Designing a minibinder against Okeania YqeK

The target is YqeK, a symmetrical bis(5'-nucleosyl)-tetraphosphatase from an unclassified Okeania, and the sequence shown may be one domain of it. The site is a surface of helices and loops bearing nonpolar, aromatic and charged side chains.

Target: MKYEELPIPKSEKLDLVQLKEKVLTWLSVHVPVSRVKHILRVEKMAQELANYYAINQEKAQLAALMHDLAKYFSPQVLLQIAKSESLEIDLVSEVSPHLLHANVSAIVAKKEFGIKDKEILAAIANHTLGEPAMNQLSCIIFLADTLEPGRGDNPELQHLRQQSPRKSLPNSLVNLRLYYKAFARD

Starting binder, 66 residues: MSYKDFVIKLIKERPLQEAAEIFWFIFRDDLIDYEELENLSEEEAERRIRKYVELFRRIKEEQKKQ

All structures and outcomes here are computed, and none has been checked by experiment. Each variant is made from, and compared with, the best design so far, called the parent. The first parent is the starting binder, which cannot be placed on the target with confidence.

1. Do R14N and D29N together do anything to binding? Yes, they are predicted to weaken it. The binder loses a positive charge in a loop and a negative one in helix 2, each replaced by a neutral amide. Neither parent nor variant docks reliably, so contacts cannot explain the drop. The parent stays.

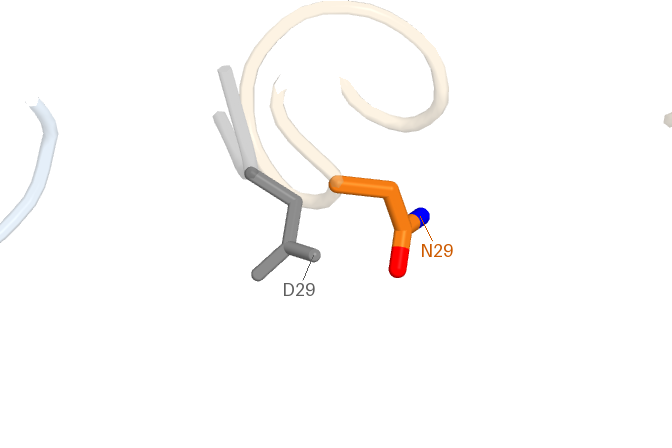
D29N with the old binder laid onto the new pose, the old side chain gray and the new one orange; target residues would be blue, but none is near enough to draw. The close-ups each come from a single predicted structure, whose polar contacts are dashed; the text follows the consensus of the predictions, so the two can differ.

2. Are I8M and L16F likely to improve, impair or maintain binding? They are predicted to impair it. Binder helix 1 gains a flexible methionine and helix 2 an aromatic ring. Both positions remain hydrophobic, but the placement is still uncertain and neither mutation is kept.

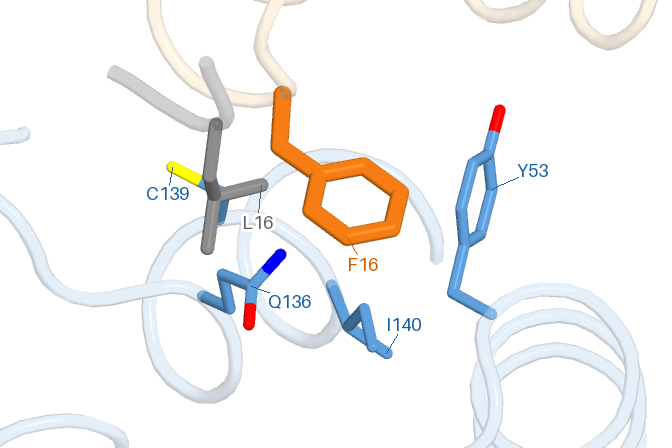
L16F, with the old binder overlaid on the new pose, beside target Y53, Q136, C139 and I140.

3. Do A20M, F27S, L31W and I59V raise, lower or preserve binding to the target? They lower it in the prediction. Binder helix 2 gains bulk at 20 and loses a ring at 27, loop position 31 grows, and position 59 in helix 4 shrinks. Without a dependable pose, no single mutation can be blamed, and all are dropped.

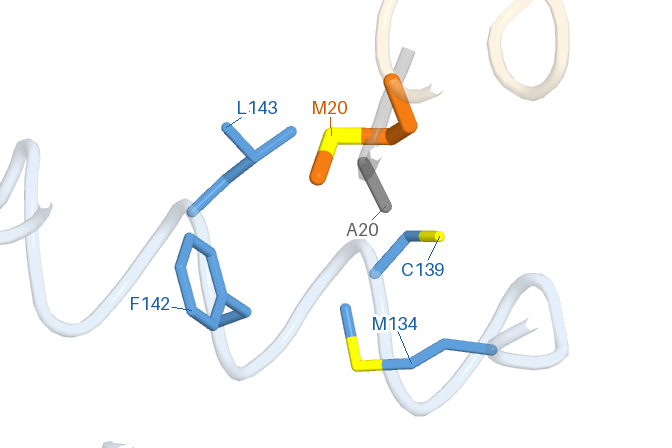
A20M with target M134, C139, F142 and L143.

4. Consider L16W with F27L. Is binding raised, lowered or preserved? It is expected to be lowered. Binder helix 2 acquires a large ring at one position and gives up a ring at another. No trustworthy docking emerges, and the parent is retained.

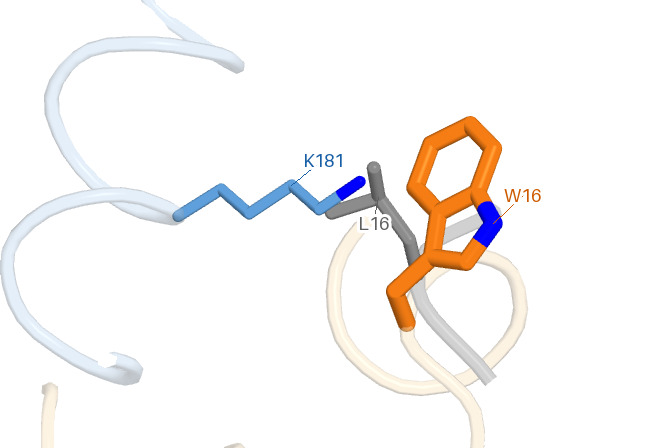
L16W, with the old binder overlaid on the new pose, near target K181.

5. Do L16F and I59G compromise recognition of the target? Yes, predicted recognition suffers. Glycine removes a hydrophobic side chain from binder helix 4 and may loosen that helix, though the pose is too uncertain to show a cause. Both are discarded. Every variant so far that enlarges binder L16 has lost, but always with another mutation present.

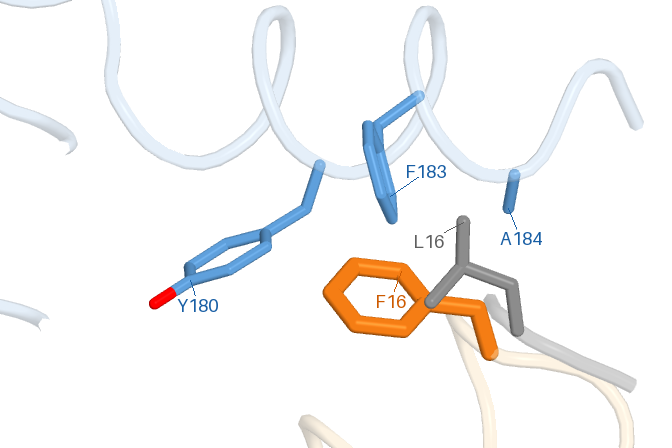
L16F, with the old binder overlaid on the new pose, near target Y180, F183 and A184.

6. How do K12W and L55I affect the bound state? It is predicted to be destabilised. A charge in binder helix 1 becomes a bulky ring, and helix 4 receives a beta-branched residue, generally less suited to helices than leucine. There are no reliable contacts to interpret, and the parent stands.

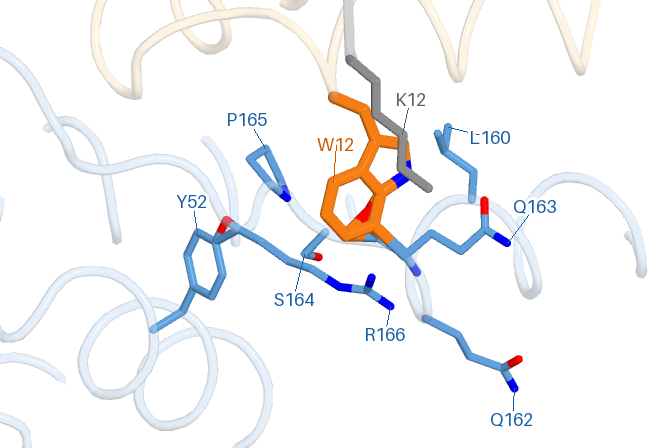
K12W, with the old binder overlaid on the new pose, among target residues including Y52, L160 and R166.

7. Do L16N, D30N, L55K and E62D change binding at all? Yes, modelled binding weakens. The binder's leucines in helices 2 and 4 become polar, a loop charge disappears, and an acid in helix 4 shortens. The docking remains unresolved, leaving the cause open, and the set is rejected.

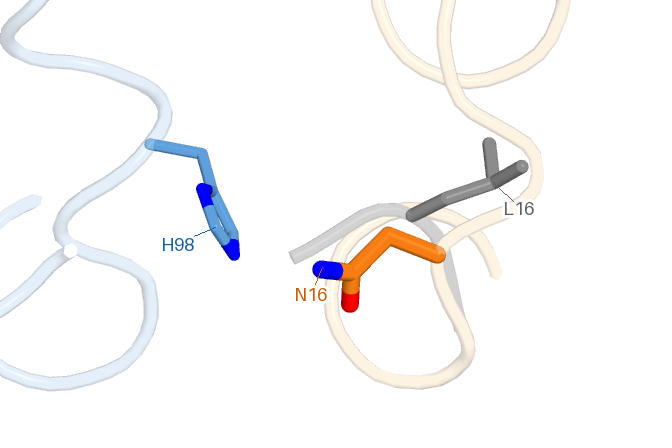
L16N, with the old binder overlaid on the new pose, near target H98.

8. Estimate whether K4A and K12E improve, impair or maintain binding. They likely impair it, according to the prediction. Binder helix 1 loses one positive charge and has another reversed. That could matter near acidic target residues, but no settled pose supports the idea. The starting binder remains the parent.

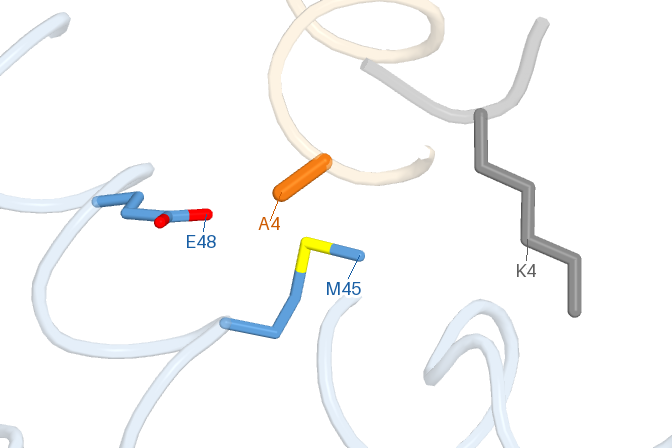
K4A, with the old binder overlaid on the new pose, beside target M45 and E48.

9. Indicate whether Y34H and L55E raise, lower or preserve binding. They raise predicted binding, and a credible pose appears. H34, in binder helix 3, hydrogen-bonds to the backbone of target T146 and rests against target R151. Its compact, polar ring plausibly suits this edge of the site. E55, in binder helix 4, makes no lasting target contact, but it could act through the fold, so the credit cannot be divided. This variant becomes the parent.

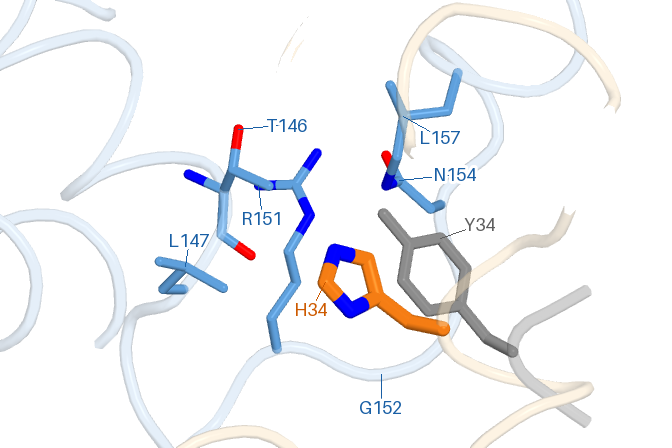
Y34H with target residues including T146, L147 and R151.

10. Consider R14N with E38Q. Does binding rise, fall or hold? It is predicted to rise. Binder loop position 14 keeps its backbone hydrogen bond to target Y53. In helix 3, E38 had no stable partner, whereas Q38 hydrogen-bonds to target D153, an acid that would tend to repel glutamate. Binder I11 and F23 now meet target L147, and binder E21 meets target Y179, while binder K4 and D30 lose packing against target L147 and R161, respectively. Both mutations carry forward, although R14N was part of a losing pair in variant 1.

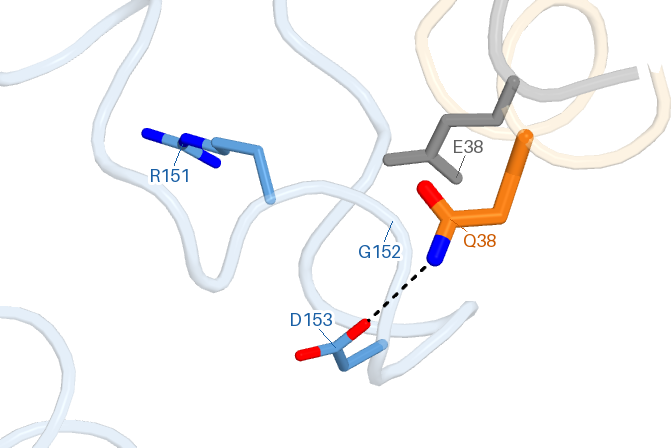
E38Q with target R151, G152 and D153.

11. Is recognition of the target compromised by K12P and D30S? Yes, severely, in the prediction. In the parent, K12 of binder helix 1 lies against target Y52 and makes a backbone hydrogen bond with it. Binder loop residue D30 forms a salt bridge with target R161 and a backbone hydrogen bond with target R166. The variant no longer docks convincingly. Proline may distort the helix, and serine cannot supply the charge, so either could contribute. The parent is kept.

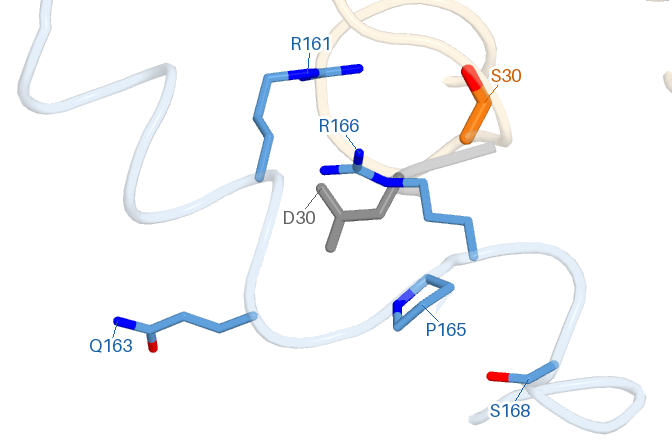
D30S with target residues including R161 and R166.

12. How would you characterise the impact of F27Y and E36D on the bound state? It is predicted to be greatly destabilised. F27, in binder helix 2, had packed against target T146 and L147, and E36, in helix 3, had paired with target R166. With the mutations, no reliable pose survives. The added hydroxyl may be hard to bury, or the shorter acid may fall short of the arginine. These chemically modest changes are both dropped.

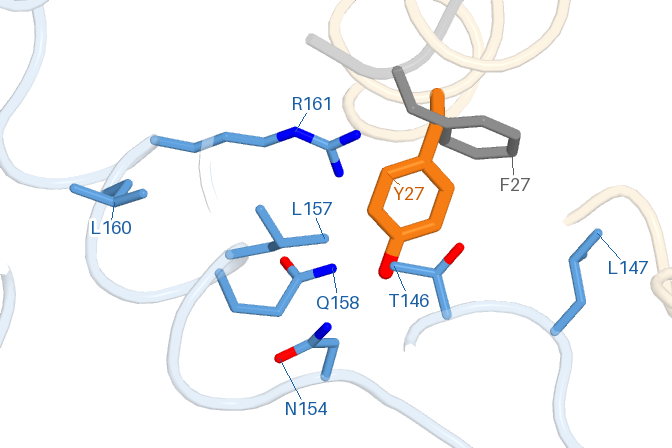
F27Y with target residues including T146, L147 and R161.

13. Do Y3F and F25W do anything to binding? Yes, they sharply weaken it in the model. In binder helix 1, Y3 only grazed target R151, and F3 now sits against target P149. In helix 2, F25 lay against target L176, but W25 finds no steady partner. The pose shifts: binder K4 and I8 reach target M45 and E48, respectively, while binder W24 leaves target N175 and Y179, and binder E21 also leaves Y179. Tryptophan may be too large here, pulling helix 2 away. The parent stays.

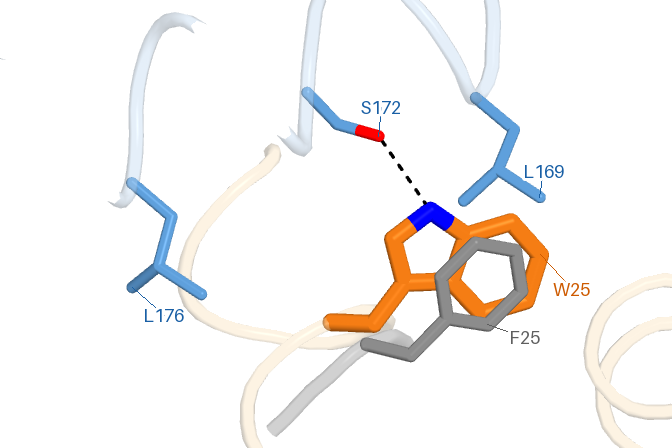
F25W with target L169, S172 and L176.

14. Would you expect I8V and A20F to improve, impair or maintain binding? The prediction is that they impair it. V8, in binder helix 1, packs against target M45, which I8 only brushed. In helix 2, A20 fitted against target C139 and L143, whereas F20 spreads over target E131, M134, C139 and F142. The binder shifts, separating its E21, W24 and F27 from target Y179, N175 and L147, respectively. The ring may act as a wedge, gaining local contact at its neighbours' expense. Neither mutation is adopted.

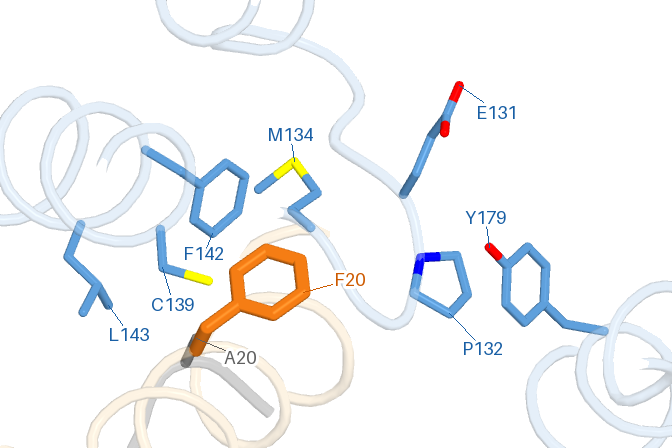
A20F with target residues including E131, M134, C139, F142 and L143.

15. Do V7L, D29N, Q63L and K65N raise, lower or preserve binding? They raise predicted binding by a large margin. In binder helix 1, L7 keeps valine's contact with target L147. In helix 4, L63 extends glutamine's contact with target Y180 to target R177 as well, while position 65 stays off the interface. In helix 2, D29 had packed against target S172, and N29 only skims target R166, S172 and N175. Binder K4 trades packing on target P149 for a salt bridge with target E148. Binder I8 gains target L147 and binder F23 gains target T146, although binder A20 and F27 lose target L143 and L147, respectively. The leucines may improve the hydrophobic fit, but no mutation is isolated. All four pass to the new parent.

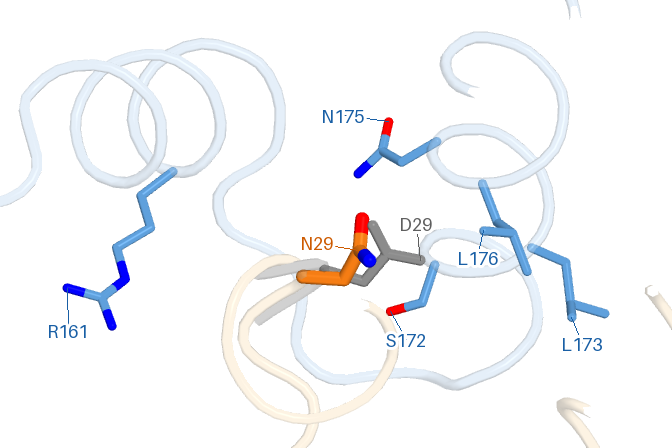
D29N with target R161, S172, L173, N175 and L176.

16. Consider E21L with N29E. Is binding raised, lowered or preserved? Predicted binding is about the same. In binder helix 2, E21 scarcely reached target Y180, whereas L21 packs against target L176, Y180 and F183. E29 replaces asparagine's glancing contacts with packing on target K167 and S172, a salt bridge to K167, and hydrogen bonds to target S172 and N175. Binder Q17 also bonds to the backbone of target M134, but binder D30 loses its salt bridge with target R161. That loss may offset the gains, though the contacts do not settle it. The parent is retained.

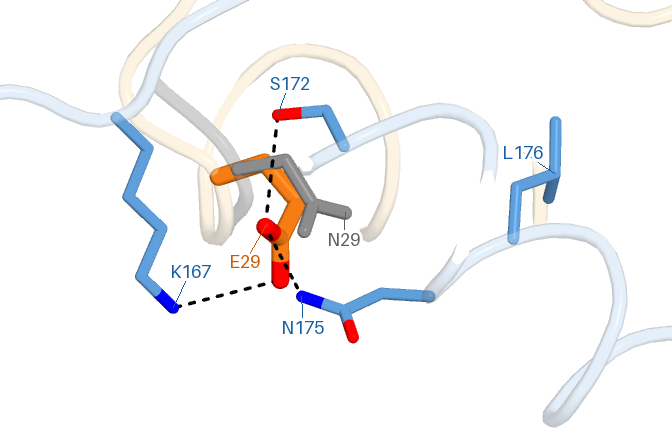
N29E with target K167, S172, N175 and L176.

The best design is variant 15, carrying V7L, R14N, D29N, Y34H, E38Q, L55E, Q63L and K65N. Its modelled interface is confident, and it is predicted to bind far better than the start.

Final binder: MSYKDFLIKLIKENPLQEAAEIFWFIFRNDLIDHEELQNLSEEEAERRIRKYVEEFRRIKEELKNQ

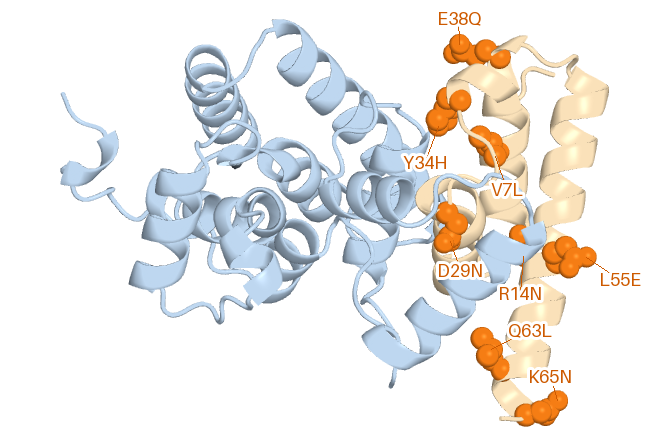
The final complex, with the target pale blue, the binder pale orange and side chains that differ from the start as orange spheres.

The predictions favor a broad hydrophobic face on the binder. Its aliphatic L7, I8 and I11 and aromatic F23 gather around target L147, with F27 against target T146. Binder L16 fits among target Y53, Q136, C139 and I140, and the small A20 sits against C139. Binder W24, F25, F56 and I59 cover target L176, with W24 also reaching target F142 and Y179. Binder L31 meets target L169, and binder L63 meets target R177 and Y180.

Around that face, the predictions favor matched polar groups: lysine at binder 4 for target E148, acids at binder 30 and 62 for target R161 and R177, and histidine at binder 34 for the backbone of target T146. Backbone hydrogen bonds link binder 11, 12 and 14 to target Y52 and Y53, which argues for preserving the shape of the end of helix 1.

The predictions disfavor variants with extra bulk at binder 20 or 25, a hydroxyl at 27 alongside a shortened acid at 36, or proline at 12 alongside an uncharged residue at 30. Each warning comes from combined mutations and so is tentative for any single position. New contacts appear most useful when they leave the existing fit in place.